The target was the archaeal large ribosomal subunit protein eL31: MEKTTAKKEKKETKVKYTIPLRAAFGAKRNKRANKAVNIVNEFLLRHTKATEIKLDASLNETLWKRGIQKPPRRVTVEVVRDGDKVTASLA

The starting nanobody, numbered sequentially rather than by an antibody scheme, was: EVQLVESGGGLVQAGGSLGLSCSASGLISDLLYMGWYRQAPGKQREFVARIFISGSIDYADTVKGRFTISRDNAKNTVYLQMNSLKPEDTAVYYCSSELNTGSVYWGQGTLVTVSS

Predicted structure:
Amino acid sequence: MEKTTAKKEKKETKVKYTIPLRAAFGAKRNKRANKAVNIVNEFLLRHTKATEIKLDASLNETLWKRGIQKPPRRVTVEVVRDGDKVTASLA
Amino acid sequence: EVQLVESGGGLVQAGGSLGLSCSASGLISDLLYMGWYRQAPGKQREFVARIFISGSIDYADTVKGRFTISRDNAKNTVYLQMNSLKPEDTAVYYCSSELNTGSVYWGQGTLVTVSS
């Protein structure tokens, strides 16, 4: 919340990514949601070159919504950059 | 909580080589990457290199071909081999990592001075 004004004033590009999560299904069933979270974070770090990625609550909930065994096959996210930090939300 | 401890900094002549290491301890099960940033006097901290838990590696364009990052998973340690050093590489080098919950951690920094 502390960065709401800065995020609004930045007017930086709101970039959307559709991230395939198929690789998460190669993990053991009890670790698939955590693997999906790792895939999303790594994808965004690599594509945005940010130091820090924050996934907002709605996105985290989506990745865990159906339990640890059934992450979605893909997720579309919207990112907002604030310096070296990127915040990602469900698009 | 994650603790990062760097070592290996020092004074080296231009064209020389130096190796840095960073050991991670604490709650390290969900680290996304371990990597290196550097900050020269009067400049912003800049990315140098990072190795992701997946094994993927990113380098800054300014160090590509000269620096090599590697990881020993058994020791939770990453290494940065710096070759063909230039005076422009003079900086405090920081180890950094991020948990998949979003928390970012930094080491204390180690000074690398490259003399001409």

All structures and changes in binding described here were predicted by computation, not observed in experiments.

The first design combined D58S in the binder's CDR2 with V104I in CDR3. D58 only grazed the target's R46 and K49, while V104 rested against its E52. According to the prediction, the pair made the binder far worse at holding the target, and no reliable complex emerged. Removing a negative charge near basic residues may have hurt, but the mutations could not be judged separately.

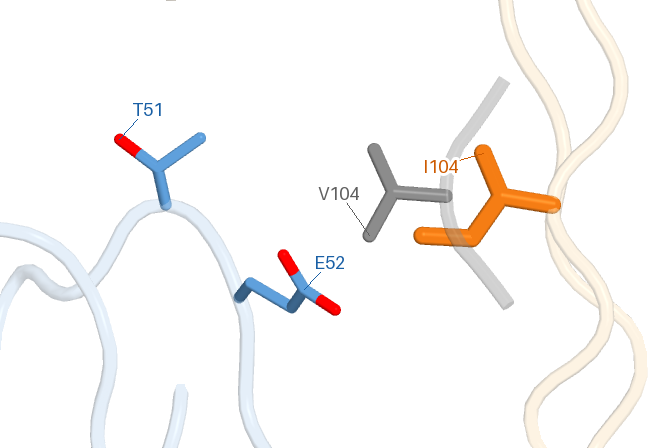
V104I beside the target's T51 and E52, with the old side chain gray, the new one orange and target residues blue. In every panel, a dashed line is a polar contact in that particular model; a bond that most other predictions lack is treated as absent in the text.

Next came G102N, at a CDR3 glycine that brushed the target's E52 and I53. With this mutation, the binder was predicted to bind far more loosely and had no dependable placement. The loop may have needed glycine's small size or backbone freedom.

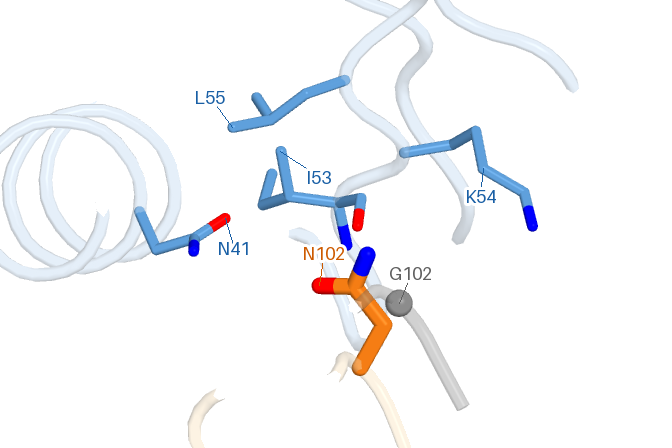
G102N with the target's N41, I53, K54 and L55.

D30V and D58T were then tried on the starting design. D30, in CDR1, hydrogen-bonded to the target's N34, and D58 lay at the edge of its R46 and K49. The predicted effect was a much looser hold, with the binding geometry left uncertain. Valine could not supply that hydrogen bond and threonine lacked the charge, so either could have been responsible.

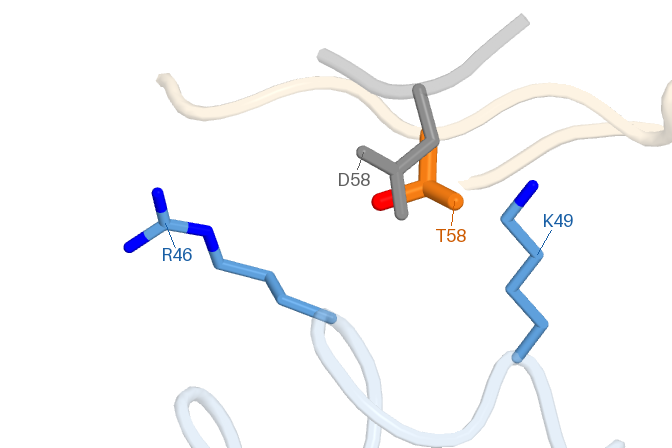
D58T near the target's R46 and K49.

F52I replaced a CDR2 ring that lay across E42, L45 and R46 of a target helix. Predicted affinity fell sharply, and the complex could not be modelled with confidence. A flat ring probably covered the leucine and the aliphatic stems of its charged neighbours in a way that branched isoleucine could not.

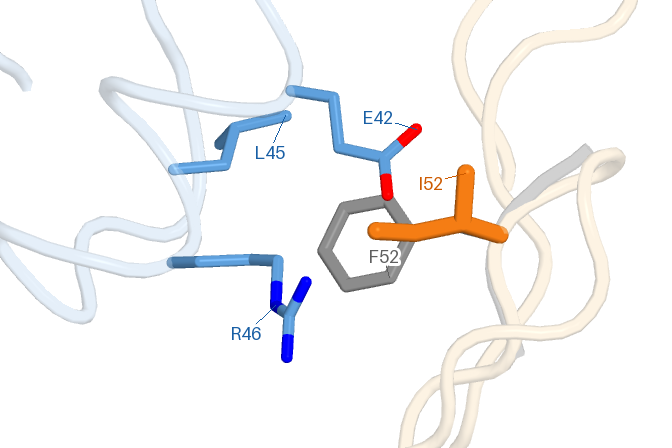
F52I, laid onto the earlier design's pose, with the target's E42, L45 and R46.

Another design paired R50Y with G102K. The binder's R50, in CDR2, leaned on the target's L45 and hydrogen-bonded to the backbone of L45 and A50, while G102 made only glancing contact. With both applied, predicted binding went far down and no trustworthy arrangement was found. Arginine is well suited to donating hydrogen bonds to exposed backbone carbonyls, but the loss of the glycine could also have explained the result.

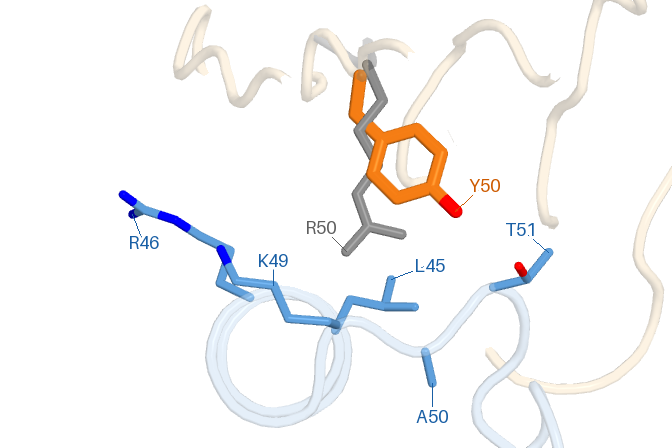
R50Y, laid onto the earlier design's pose, with the target's L45, R46, K49, A50 and T51.

L32V shortened a CDR1 side chain that sat against the target's N38, N41 and L45. According to the prediction, this made the binder better at holding the target, and it became the best design so far. V32 kept contact only with N41, but the backbone of the binder's N100 gained a hydrogen bond to that residue. The smaller side chain may have let CDR3 settle closer to the helix.

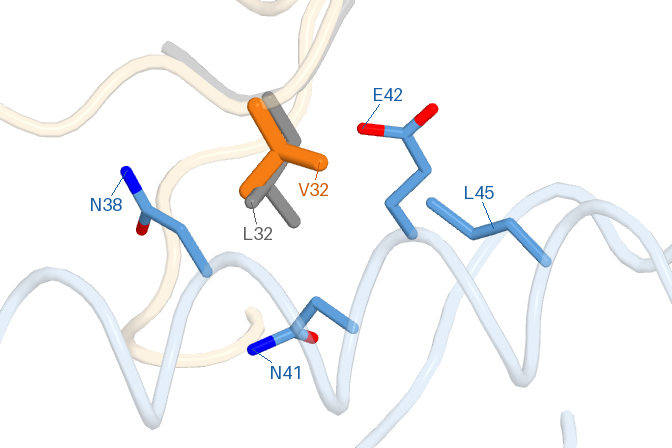
L32V facing the target's N38, N41, E42 and L45.

G102N was tried again, now with V32 in place and the glycine skimming the target's E52, I53 and K54. This variant was predicted to bind more loosely than the best design so far. N102 hydrogen-bonded to the target's N41 and the backbone of I53 and L55, and nestled against I53 and K54. However, the binder's Y37 lost its hydrogen bond to T51, and its E98 lost both the contact with E52 and the bond to the I53 backbone. The new contacts apparently displaced more valuable ones, and G102 stayed.

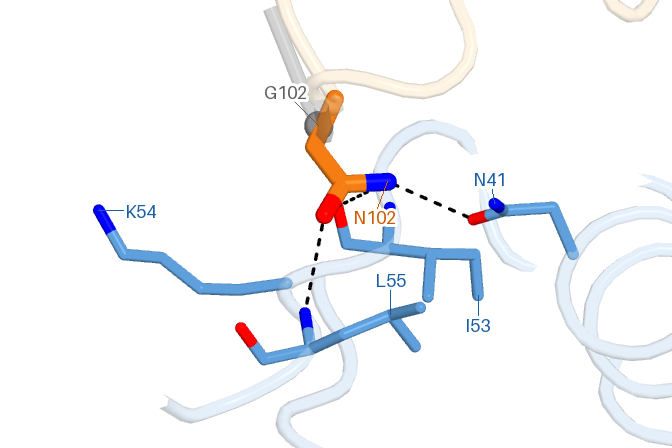
G102N in the V32 background, with the target's N41, I53, K54 and L55.

V32Y and I57Y introduced rings where the binder's V32 touched the target's N41 and its I57 just reached R46. The modelled hold became far looser, without a well-defined complex. Crowding at position 32 would have fitted the earlier benefit of shortening it, although I57Y might have contributed too.

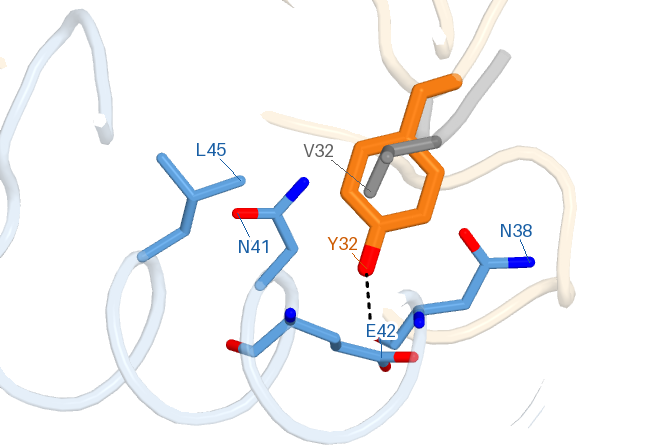
V32Y with the target's N38, N41, E42 and L45.

S54H changed a CDR2 serine that hydrogen-bonded to the target's E42. Affinity was predicted to drop steeply, and the binder could not be placed reliably. Histidine can also donate a hydrogen bond, so its bulk or geometry was the likelier problem.

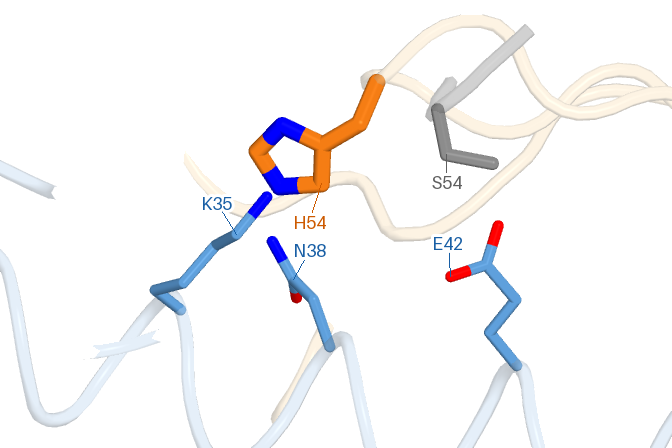
S54H near the target's K35, N38 and E42.

Further along CDR2, S56N replaced a serine that hydrogen-bonded to the target's E42 and R46. When it was applied, predicted binding went up, and it joined L32V in the best design so far. N56 kept the bond to E42 and lay against R46, which now hydrogen-bonded to the backbone of the binder's I57. The amide seemed to preserve one interaction while letting the arginine find a better partner.

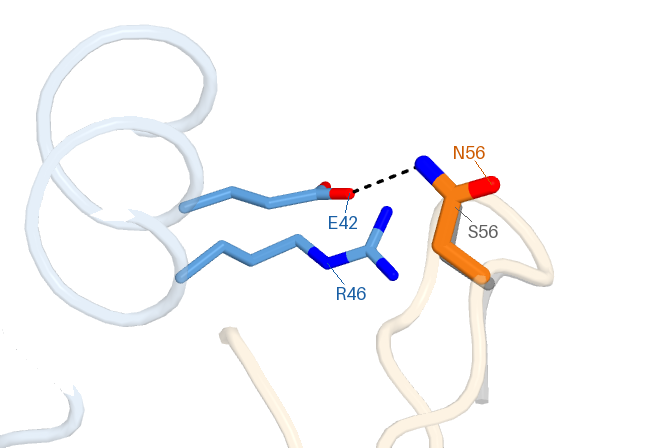
S56N with the target's E42 and R46.

D30N removed the charge from the binder residue that hydrogen-bonded to the target's N34. According to the prediction, the binder was about as good at holding the target as before. N30 made the same bond, suggesting that the charge itself mattered little, and the mutation was not kept.

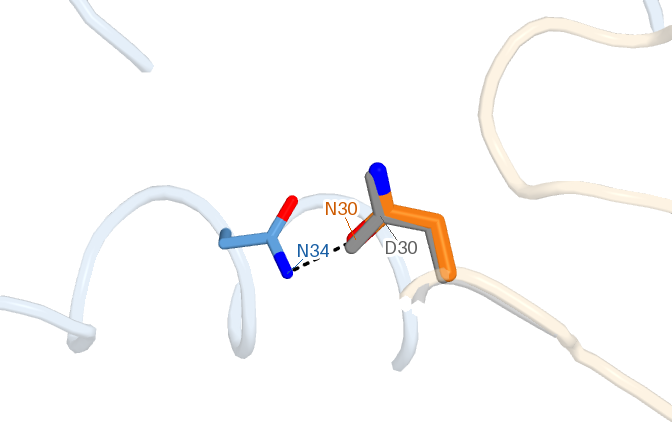
D30N beside the target's N34.

V104D put an acid in place of the binder's valine against the target's E52. With it, the binder was predicted to bind far more loosely. D104 still touched E52, bringing like charges together, and the binder's Y37 lost its hydrogen bond to T51. Repulsion probably unsettled this side of the interface.

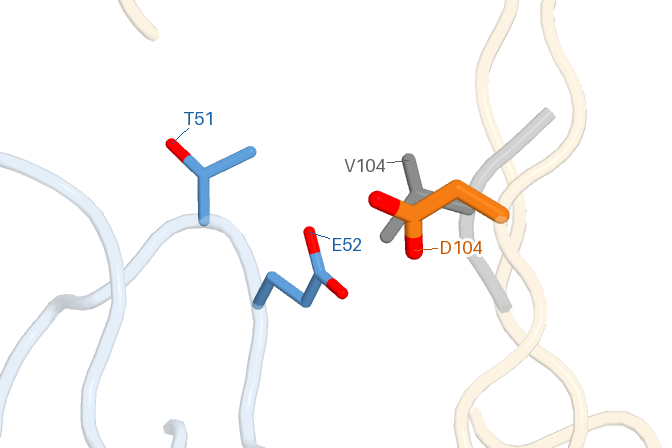
V104D with the target's T51 and E52.

E98F and V104L were then combined in CDR3. Both original residues touched the target's E52, and E98 also hydrogen-bonded to the backbone of I53. The predicted effect was a tighter hold, and both mutations entered the best design so far. F98 gave up the hydrogen bond but spread over L45, E52 and I53, while L104 contacted T51 as well as E52. The backbone of the binder's L31 also gained a hydrogen bond to the target's N38. Broader nonpolar contact and removal of an acid beside E52 plausibly helped, though neither mutation was tested alone.

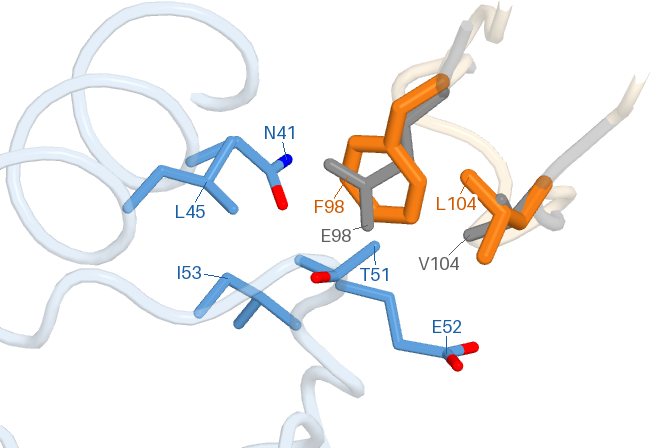
E98F and V104L with the target's N41, L45, T51, E52 and I53.

Y33L replaced a CDR1 tyrosine that covered the target's L45 and hydrogen-bonded to the T51 backbone. Predicted affinity decreased, so Y33 was retained. Leucine scarcely reached L45 and had no hydroxyl to offer, and the binder also lost the L31 backbone bond and the N100 packing at the target's N38. Tyrosine's reach and polar tip probably helped seat the surrounding loops.

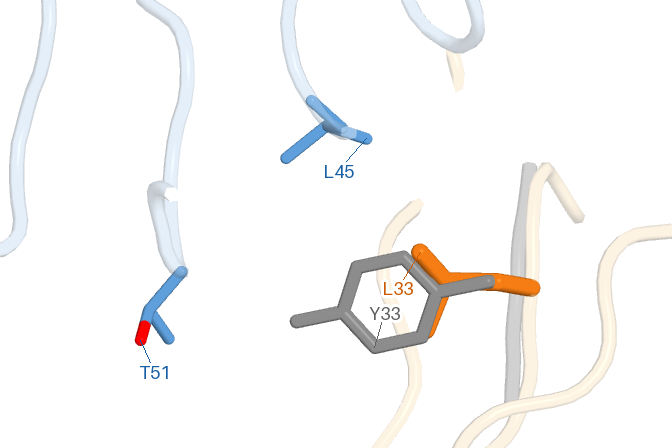
Y33L with the target's L45 and T51.

S54K offered a positive charge in place of the binder serine bonded to the target's E42. Predicted binding went far down, and the model settled on no convincing complex. A salt bridge was conceivable, but lysine, like histidine, may have been too large for the position.

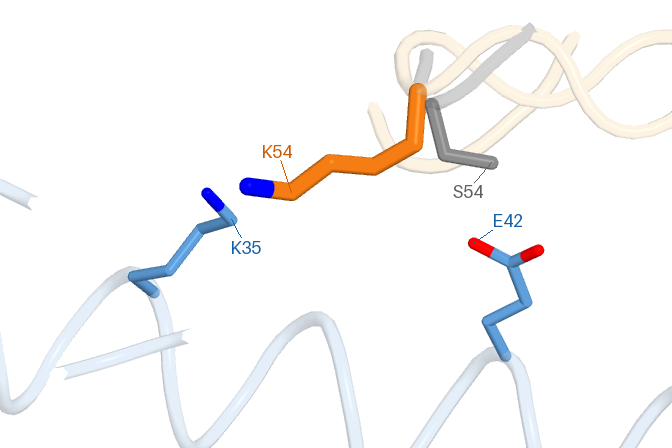
S54K, laid onto the earlier design's pose, with the target's K35 and E42.

L31I and Y33R were made together in CDR1. L31 bonded through its backbone to the target's N38, while Y33 engaged L45 and the T51 backbone. According to the prediction, the binder became far worse at holding the target, and its position was uncertain. Losing the tyrosine ring was a plausible cause, given Y33L, but isoleucine's branching might also have disturbed the loop.

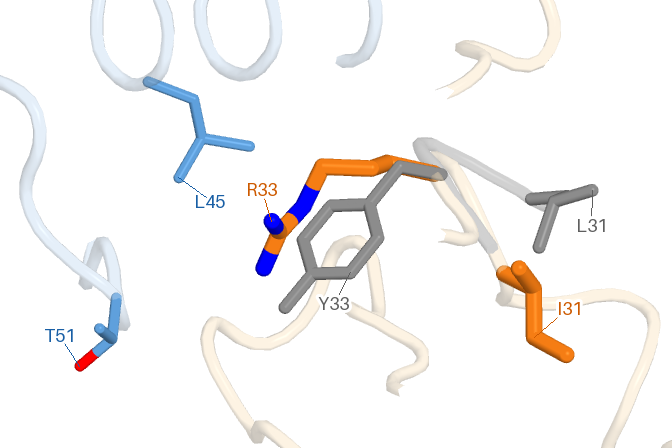
Y33R and L31I with the target's L45 and T51.

The next design carried D30Q and R50S. The binder's D30 now only brushed the target's N34 and N38, whereas R50 still contacted L45 and bonded to the backbone of L45 and A50. This variant was predicted to bind much more loosely, with no credible docking. Serine was probably too short to replace arginine's bonds, although D30Q could not be excluded as a cause.

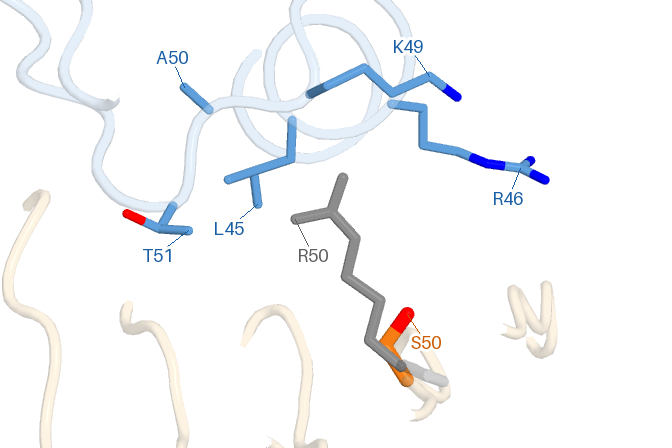
R50S with the target's L45, R46, K49, A50 and T51.

S54N put an amide in place of the binder's hydroxyl bonded to the target's E42. The predicted hold was far looser, and the complex was poorly determined. Since histidine, lysine and now asparagine had all fared badly, the position seemed to need serine's compactness as well as its hydrogen bond.

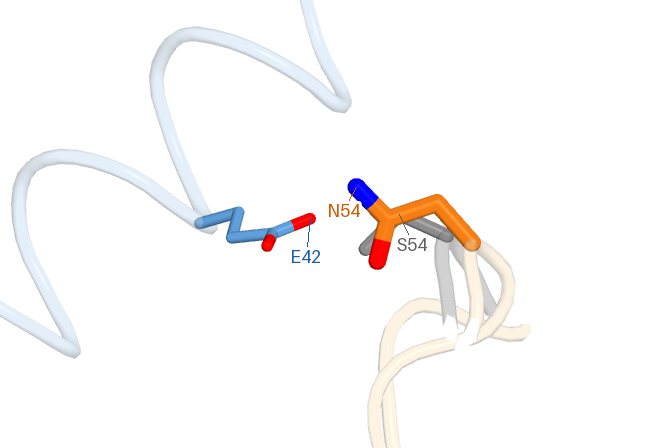
S54N, laid onto the earlier design's pose, beside the target's E42.

N56D added a negative charge to the binder residue that hydrogen-bonded to the target's E42 and lay against R46. Affinity was predicted to stay about the same, and N56 was kept. D56 formed a salt bridge with R46 but lost the hydrogen bond and sat close to the like-charged E42, so the gain and the cost probably cancelled.

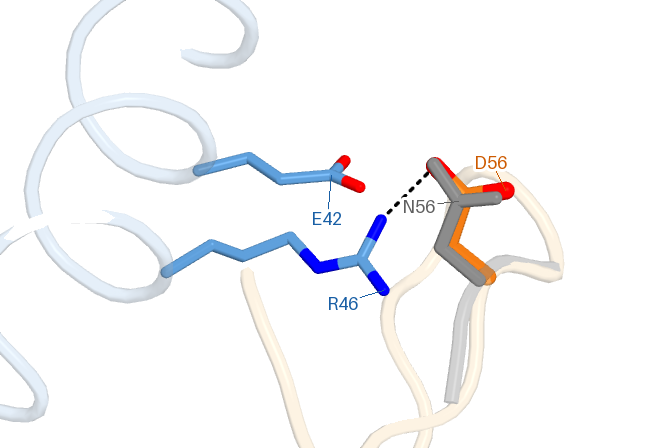
N56D with the target's E42 and R46.

The best design overall carried L32V, S56N, E98F and V104L. It had a confidently modelled interface and was predicted to bind far better than the start.

Its sequence was: EVQLVESGGGLVQAGGSLGLSCSASGLISDLVYMGWYRQAPGKQREFVARIFISGNIDYADTVKGRFTISRDNAKNTVYLQMNSLKPEDTAVYYCSSFLNTGSLYWGQGTLVTVSS

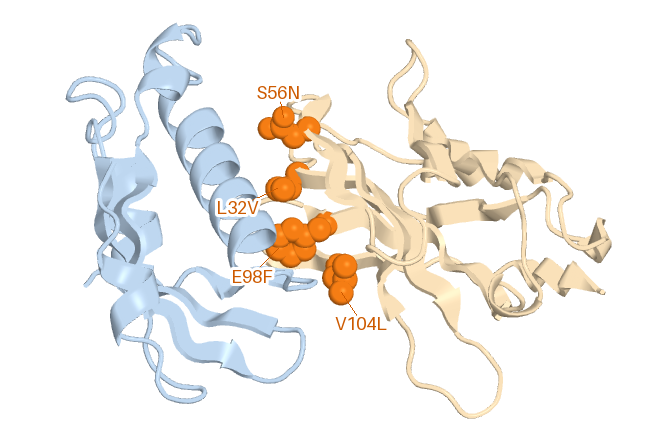
The final complex, with the target pale blue, the binder pale orange and side chains that differ from the start as orange spheres.

The predictions favored a binder that covered the target's L45 with aromatic side chains, here Y33, F52 and F98, and satisfied the nearby backbone, with R50 bonding to L45 and A50 and Y33 to T51. At the target's E42 and R46, they favored a compact serine at binder position 54 and an amide at 56, where an acid was tolerated without benefit. The binder's I57 backbone and D58 also engaged R46, the latter through a salt bridge in the final model.

Along the target's N34, N38 and N41, the favored design used a small nonpolar V32 and hydrogen bonds from N100 and the L31 backbone. Around T51, E52 and I53, it used nonpolar F98 and L104, supported by framework residues Y37 and W106, and kept glycine at 102. The predictions argued against enlarging the binder's S54 or G102, replacing its rings at 33 or 52 with aliphatic side chains, or placing an acid at 104 beside the target's E52. They also cautioned against replacing R50 or D58, although those changes were only tested alongside other mutations.